The starting design is an 86-residue minibinder that lays its first two helices and its N-terminal tail against a NusG-like N-terminal domain-containing protein from Prevotellaceae.

Target: MDALTNANKATSPITRCGLTPMAIPEAVNAQKGVSVEYAPDPDKRWYVLRASYGREILAEQLLIQSGVYAYVPKRYTYIEVKGRPKKVLQCLIANIVFAYLIPRQAMMFVRNNDPDEPSPAPQLSEFLSFYYNHFVEGENWRNPPLTIPEHEMLNFIRATCTNDENLLMLQGGDFHYKTDDEVEVICGQFKGVRGRVIRARGQQRVLVALTALNCLCATAYIPTPFLQKI

Starting design: MDMSNLSYDELKQDLGYMLNYAANTDDEDDKEFIKKQSKEVVKELEKKKNKKQEEDYQIFKKVVKELEDGVDPKEVYEKYKEAFKN

Here is the predicted structure of the unmutated complex.
């Protein structure tokens, strides 16, 4: 057992996600009492699934209860209720749940009409569907289900799993690169995140991307001593 | 990363954040890393201070010395936190 494994025992005291969110029960209310461990599997893909009707959290719960590693990125935010701030947990990306699945499993969970292959979670099939990759090559190509490369997905999870209220979803023009160099965060709540250093909203941050979604996300402030050029 | 291009104010912000994080974490490897890196931040601050910044610099040196002497980062932060406010 290596030192990192020992440091990430069940009582991981400061990071809500450790190196990945797969071993962190109760990090999100929707996952209370149930967890699924992440283990790399060459037959699995990170699917981008659409949860209709704002049911991302419910989808995450039901997938996890079915033994699927699923992830909805979230951030704490504040809304005003009767003049007082109330801390709430808000999805970072509307209607999206990421799920680590074998292609056949993914087909079984999404909306399907095949009576011979019933869904293991019929409630999911009522509102869960694929997003598709619309940039297919050549003529006569079918649009495949949208997937995220594993390295991008794990990096994104490490960046967002803390639910830090200062996480940012960014569009072009919202930030400035500080350097061309790619860095790794080597200390703090974002340890293990890789990306380029930016300045956004007056603070130094690390930018991560899900390229298939044109999604840019930045960490909260990171001090320069926590960054290492790679 | 290389801190030589950071301004005095940027170095001060980094140090304050590092101390606050150390005060609130149970990760002993991170606390040890911050103790070591704080020394490097103070060395860079020394190169950039002016007369107006000398008083702050002396406080920051005390912060590092207390961490080196094994004082709980939570106690150090509470004692010196006003020096890190704008």
């Amino acid at each position: 057992m290596d030192a990192l494994t020992n440091a990430n025992k069940a009582t991981s005291p400061i990071t809500r996600c450790g190196l990945t969110p797969m071993a962190i029960p109760e990090a999100v209310n929707a996952q209370k009492g149930v967890s699924v461990e992440y283990a790399p599997d060459p037959d699995k893909r990170w699917y981008v699934l659409r949860a209709s009707y704002g049911r991302e959290i419910l989808a995450e719960q039901l997938l996890i209860q079915s033994g699927v590693y699923a992830y909805v990125p979230k951030r704490y935010t504040y809304i005003e209720v009767k003049g007082r701030p109330k801390k709430v947990l808000q999805c970072l990306i509307a209607n999206i749940v990421f799920a680590y699945l074998i292609p056949r499993q993914a087909m079984m969970f999404v909306r399907n009409n095949d009576p011979d292959e019933p869904s293991p979670a019929p409630q999911l099939s009522e509102f869960l569907s694929f997003y598709y990759n619309h940039f297919v090559e050549g003529e006569n190509w079918r649009n495949p289900p949208l997937t995220i490369p594993e390295h991008e997905m794990l990096n994104f999870i490490r960046a967002t799993c803390t639910n830090d209220e200062n996480l940012l979803m960014l569009q072009g023009g919202d930030f400035h690169y500080k350097t061309d160099d790619e860095v790794e965060v080597i200390c703090g709540q974002f340890k293990g995140v890789r990306g380029r250093v930016i300045r956004a909203r007056g603070q130094q941050r690390v930018l991560v991307a899900l390229t298939a979604l044109n999604c840019l996300c930045a960490t909260a402030y990171i001090p320069t001593p926590f960054l290492q050029k790679i | 990363m290389d801190m030589s291009n950071l301004s005095y104010d940027e170095l001060k912000q980094d140090l304050g954040y590092m101390l606050n994080y150390a005060a609130n974490t149970d990760d002993e490897d991170d606390k040890e890393f911050i103790k070591k890196q704080s020394k490097e931040v103070v060395k860079e601050l020394e190169k950039k201070k002016n007369k107006k910044q000398e008083e702050d610099y002396q406080i920051f040196k005390k912060v590092v010395k207390e961490l080196e002497d094994g004082v709980d980062p939570k106690e150090v932060y509470e004692k010196y936190k006003e020096a890190f406010k704008n």

Residues with three-digit numbers belong to the target; the rest are the binder's unless marked otherwise. On the first helix, D14, Y17 and M18 meet the target stretch from Y221 to F226. On the second, D30, F33 and I34 rest on the loop around C187, while M1 in the tail makes a backbone hydrogen bond with L227. All structures here are predictions, and the binding outcomes are computed from them rather than measured.

## Positions 18 and 21

Q: This mutant changes M to V at position 18 and Y to Q at position 21. M18 lies against P223, P225 and F226, and Y21 against G188 and F226. True or false: predicted binding about equals the starting design's?

A: False; it is predicted to bind far worse, so the start remains the running best. V18 misses P225, Q21 misses G188, and F33 loses F226. The smaller side chains probably cover this nonpolar patch poorly, though their effects cannot be separated.

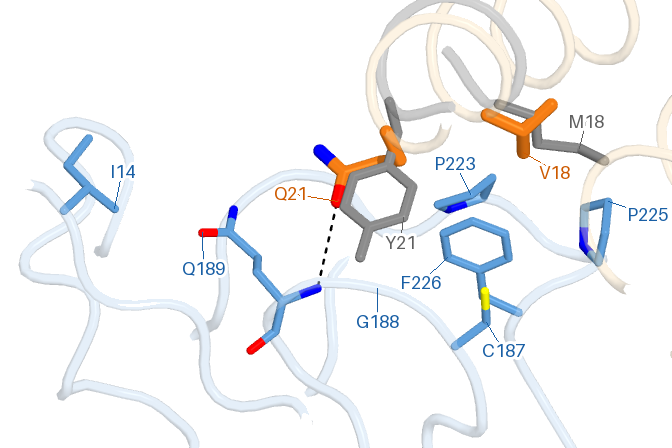
M to V at position 18 and Y to Q at position 21 near G188, P223, P225 and F226, with old side chains gray, new ones orange and target residues blue. Only one of the repeated predictions is pictured each time, with dashes for its possible hydrogen bonds; the text follows the consensus of the predictions, so the two can differ.

## Positions 1, 14 and 33

Q: Take M to L at position 1, D to K at position 14 and F to M at position 33. M1 touches L227 and Q228, D14 hydrogen-bonds to Y221 and T224, and F33 contacts I186, C187, P225 and F226. Keep or toss?

A: Toss; predicted binding worsens sharply. No reliable arrangement of the complex emerges. One possible cause is that a long, positive lysine cannot accept the hydrogen bonds that aspartate does.

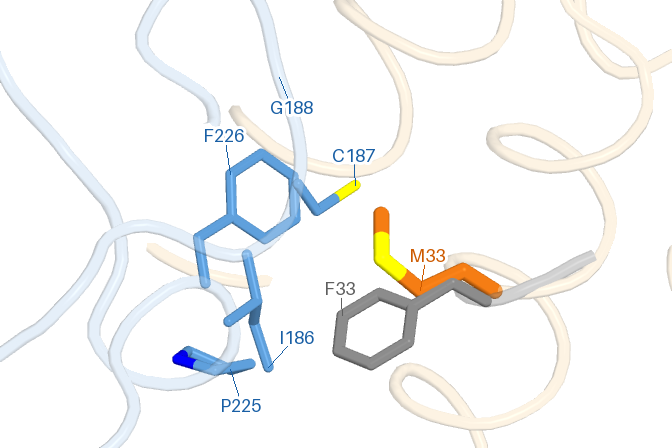
F to M at position 33, overlaid on the earlier pose near I186, C187 and F226.

## Positions 3, 5 and 30

Q: Consider M to I at position 3, N to S at position 5 and D to W at position 30. M3 grazes T224 and P225, N5 has no lasting contact, and D30 touches C187, hydrogen-bonds to G188's backbone and forms a salt bridge with K191. Is this a gain-of-binding mutant?

A: Yes, the predicted gain is large, and it becomes the running best. I3 settles against T224 and P225, while W30 lies on C187 and G188 without aspartate's polar bonds. The binder shifts, M1 gains a backbone bond to T224, and E10 trades R199 for K178. Closer tail packing may help, but no substitution is tested alone.

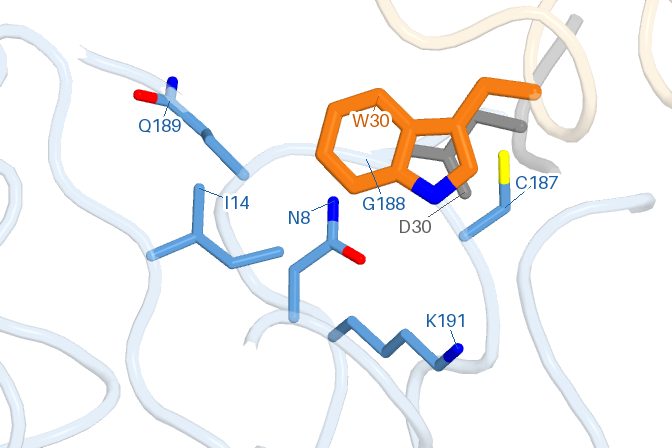
D to W at position 30 beside C187, G188 and K191.

## Positions 14, 27 and 33

Q: Here come D to P at position 14, D to R at position 27 and F to S at position 33. D14 hydrogen-bonds to Y221 and T224, loop residue D27 currently lacks a steady partner, and F33 touches C187 and F226. Should I worry about binding?

A: Yes, it is predicted to worsen greatly, and the mutant is dropped. Its position on the target is too uncertain to read contacts. Plausibly, proline strains the helix and removes hydrogen bonds, while serine gives up nonpolar surface.

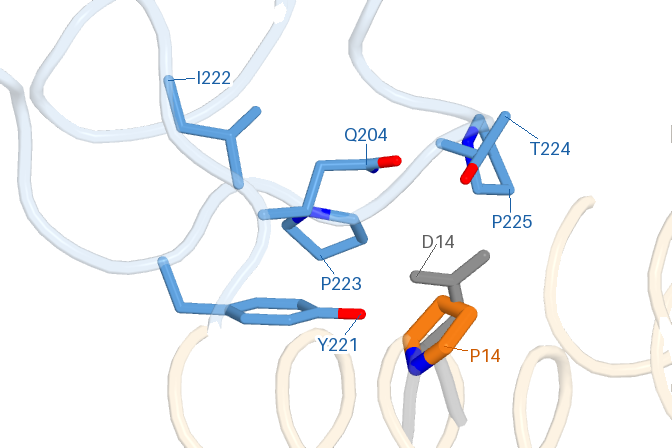
D to P at position 14, overlaid on the earlier pose near Y221 and T224.

## Positions 2 and 24

Q: The substitutions are D to L at position 2, which brushes T224, and N to D at position 24, a first-helix site without steady contact. Do they compromise binding?

A: No, modelled binding is about the same, and the running best stands. D24 reaches the target's N8, and L2 finds no partner. M1 exchanges its backbone bonds for contacts with K178, T179 and V197, suggesting an adaptable tail.

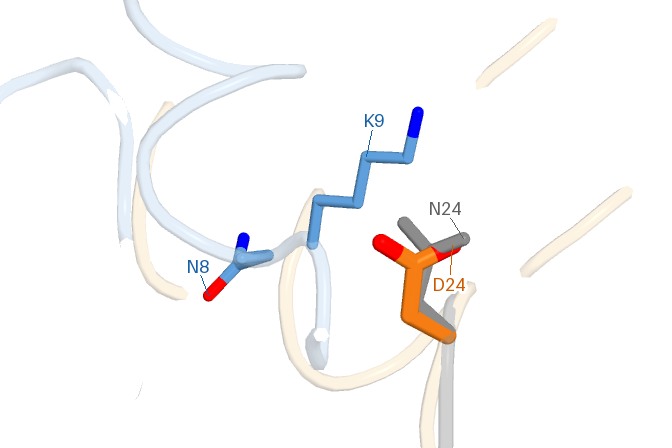
N to D at position 24 near the target's N8 and K9, with the old binder overlaid on the new pose.

## Positions 15 and 30

Q: Imagine the running best with L to F at position 15 and W to D at position 30. L15, in the first helix, has no regular target contact; W30 rests on C187 and G188. How would affinity compare?

A: Predicted affinity is higher, making this the running best. D30 recovers its bonds to G188 and K191, D27 also pairs with K191, and Y17 regains P223 and F226 as the binder shifts. Charge pairing is a likely contributor, although F15, still off the interface, could act indirectly.

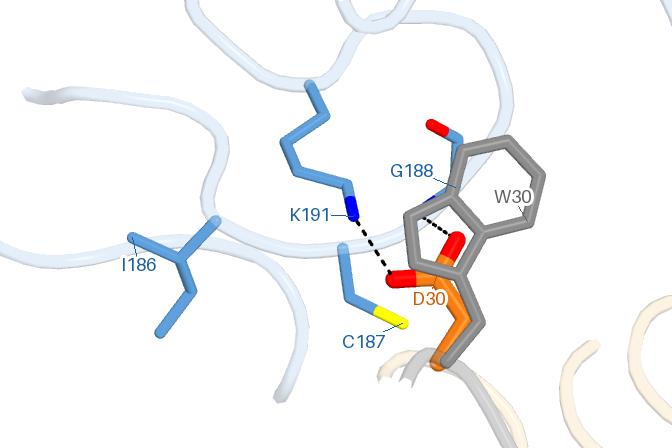
W to D at position 30 near G188 and K191, with the old binder overlaid on the new pose.

## Positions 1, 37 and 77

Q: This mutant has M to Y at position 1, Q to M at position 37 and Y to Q at position 77. M1 touches L227 and K229, Q37 touches P225, and Y77, in the fourth helix, is off the interface. True or false: it binds about as well as the running best?

A: True, by prediction, and it is set aside. Y1 keeps the L227 backbone bond and adds V183 and T224, while M37 still meets P225. I3 loses T224 and M18 loses P223, perhaps offsetting the additions.

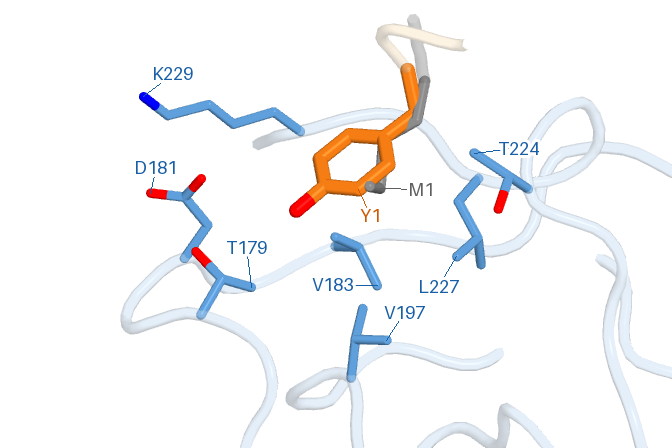
M to Y at position 1 among V183, T224, L227 and K229.

## Positions 3, 14 and 33

Q: Try I to L at position 3, D to H at position 14 and F to K at position 33. I3 contacts T224 and P225, D14 hydrogen-bonds to Y221 and T224, and F33 covers I186, C187 and F226. Keep or toss?

A: Toss; computed binding worsens. L3 keeps its partners, and H14 still bonds to Y221 and T224. K33 hydrogen-bonds to I186's backbone but leaves F226 and brings positive charge near K191, making it the likeliest culprit.

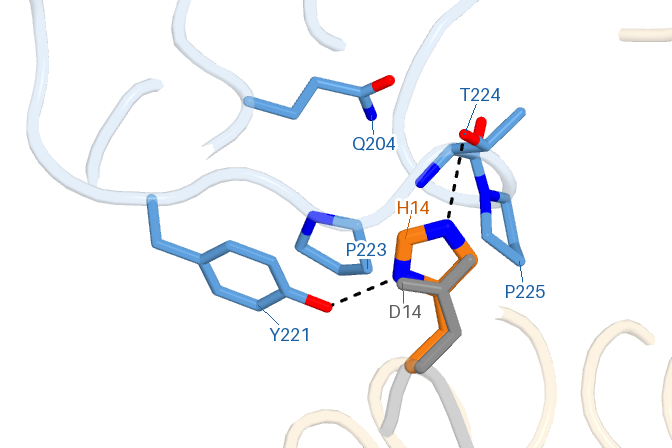
D to H at position 14 beside Y221, P223, T224 and P225.

## Positions 1 and 85

Q: Now take M to H at position 1, which contacts L227 and K229, and K to S at position 85, off the interface near the C-terminus. Does this count as a gain of binding?

A: No, the predicted effect is neutral, so neither is kept. H1 touches L227 without the backbone bond, suggesting that bond is dispensable.

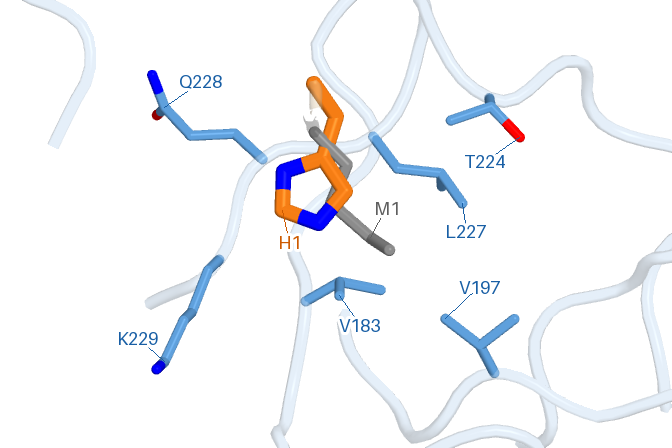
M to H at position 1 near L227 and K229.

## Positions 1, 12 and 85

Q: This mutant carries M to W at position 1, K to V at position 12 and K to E at position 85. Of the old residues, only M1 holds the target, at L227 and K229. Should I worry about binding?

A: No, predictions suggest it is left about unchanged, and the running best stays. The binder shifts and W1 spreads over T179, V183, V197, T224 and L227, while Y21 loses F226. Broader tail contact apparently brings no net benefit.

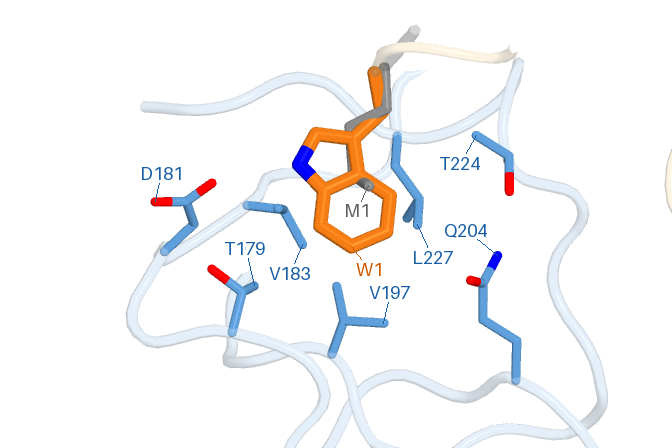
M to W at position 1 among T179, V183, V197 and L227.

## Positions 3, 33 and 45

Q: Consider I to M at position 3, F to L at position 33 and L to M at position 45. I3 meets T224 and P225, F33 meets I186, C187 and F226, and L45 lacks a target partner. Is binding compromised?

A: No, predicted binding holds level, and nothing carries forward. M3 only skims its partners. L33 loses F226 but retains I186 and C187, so a nonpolar side chain may suffice without a ring.

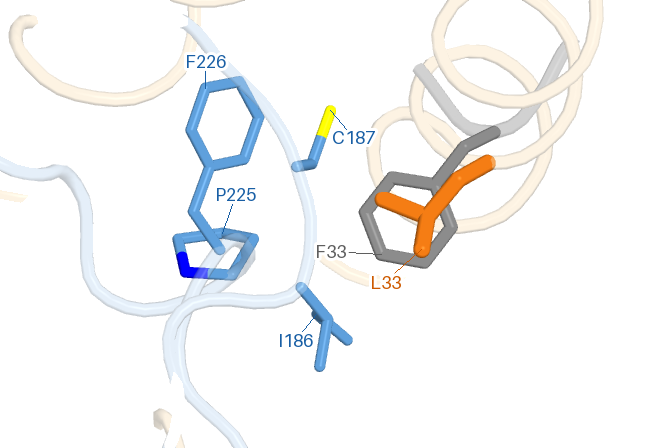
F to L at position 33 beside I186, C187 and F226.

## Positions 13, 21 and 30

Q: Imagine Q to I at position 13, Y to R at position 21 and D to N at position 30. Q13 touches Y221, Y21 touches the target's I14, G188 and F226, and D30 bonds to G188 and K191. How would affinity compare with the running best?

A: Predicted affinity is far lower, and the mutant is discarded. I13 still meets Y221, but N30 loses both polar bonds, D27 loses K191, and R21 leaves the target's I14 as the binder shifts. Removing a negative charge and adding a positive one near K191's loop probably hurts.

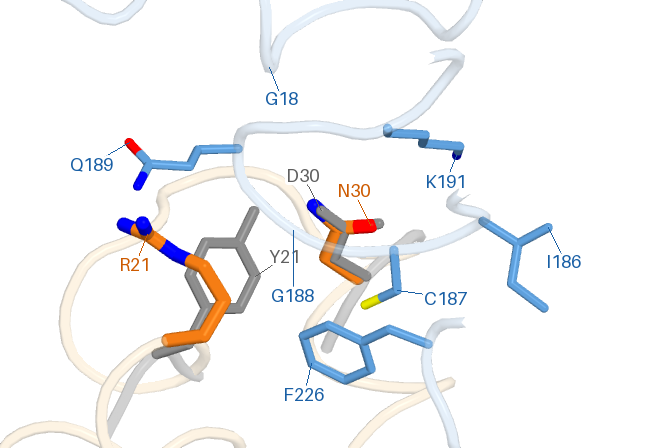
Y to R at position 21 and D to N at position 30 near G188, K191 and F226.

## Positions 3 and 24

Q: The substitutions are I to M at position 3, which lies on T224 and P225, and N to F at position 24, which has no steady partner. True or false: mutant and running best bind about equally?

A: True, they are predicted to be comparable, and the running best remains. M3 keeps only P225, and F24 gains no lasting contact. Isoleucine therefore seems inessential here.

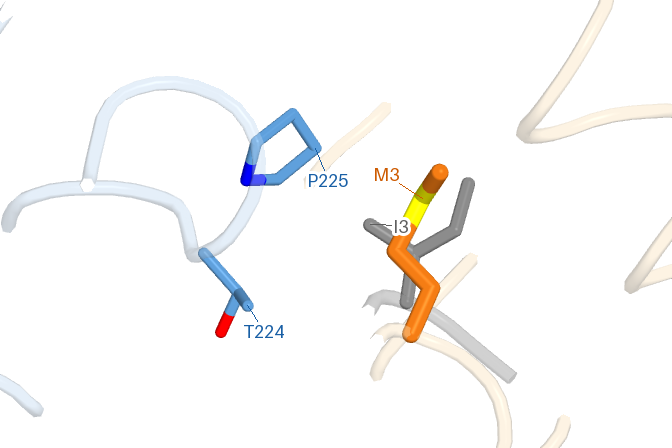
I to M at position 3 beside T224 and P225.

## Positions 19, 33 and 37

Q: Take L to M at position 19, F to L at position 33 and Q to L at position 37. L19 is off the interface, F33 covers I186, C187 and F226, and Q37 touches P225. Keep or toss?

A: Either; expected binding is about the same, so the running best is retained. L33 gives up F226 while L37 picks it up, and V41 reaches P225. The patch appears to stay adequately covered.

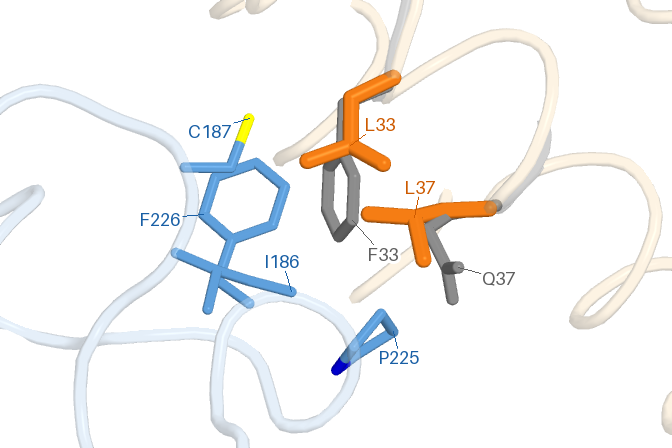
F to L at position 33 and Q to L at position 37 near I186, P225 and F226, with the old binder overlaid on the new pose.

## Positions 17 and 20

Q: In the first helix, change Y to F at position 17 and N to T at position 20. Y17 lies on Y221, P223 and F226, while N20 has no stable contact. Is this a gain-of-binding mutant?

A: No, the modelled effect is neutral, and it is not adopted. F17 keeps those partners and adds the target's A7, while T20 meets the target's A7 and N8. The tyrosine hydroxyl seems unnecessary.

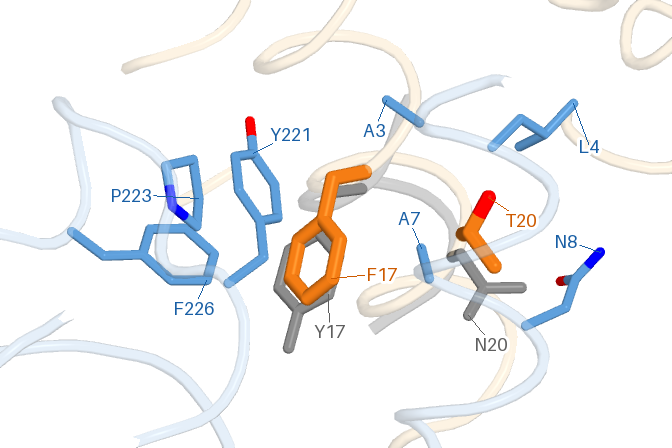
Y to F at position 17 and N to T at position 20 near the target's A7, N8, Y221 and F226.

## The overall best

The best design is: MDISSLSYDELKQDFGYMLNYAANTDDEDDKEFIKKQSKEVVKELEKKKNKKQEEDYQIFKKVVKELEDGVDPKEVYEKYKEAFKN

It carries M to I at position 3, N to S at position 5 and L to F at position 15, and is predicted to bind far better than the start. Contacts do not fully explain why: S5 and F15 have no steady target partners, and mutants restoring M3 fare about equally.

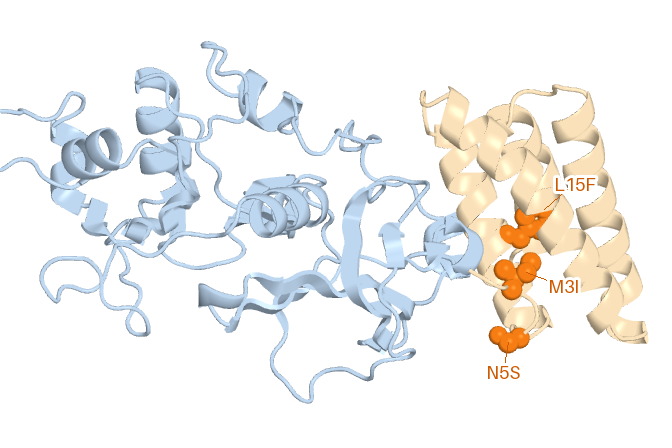
The final complex, with the target pale blue, the binder pale orange and side chains that differ from the start as orange spheres.

The predictions favor substantial nonpolar cover over P223, P225, F226 and the I186 to G188 loop: an aromatic ring at position 17, methionine at 18, tyrosine at 21, and phenylalanine or leucine at 33, alongside the untested I34. They also favor aspartate at 14, hydrogen-bonding to Y221 and T224, and aspartates at 27 and 30 facing K191, although tryptophan at 30 appears in an improved mutant. Positions 1, 24 and 37 tolerate variety.

Judging from combined substitutions only, the predictions argue against shrinking positions 18 and 21, placing lysine or proline at 14, putting serine or lysine at 33, or making the surface that faces K191 more positive.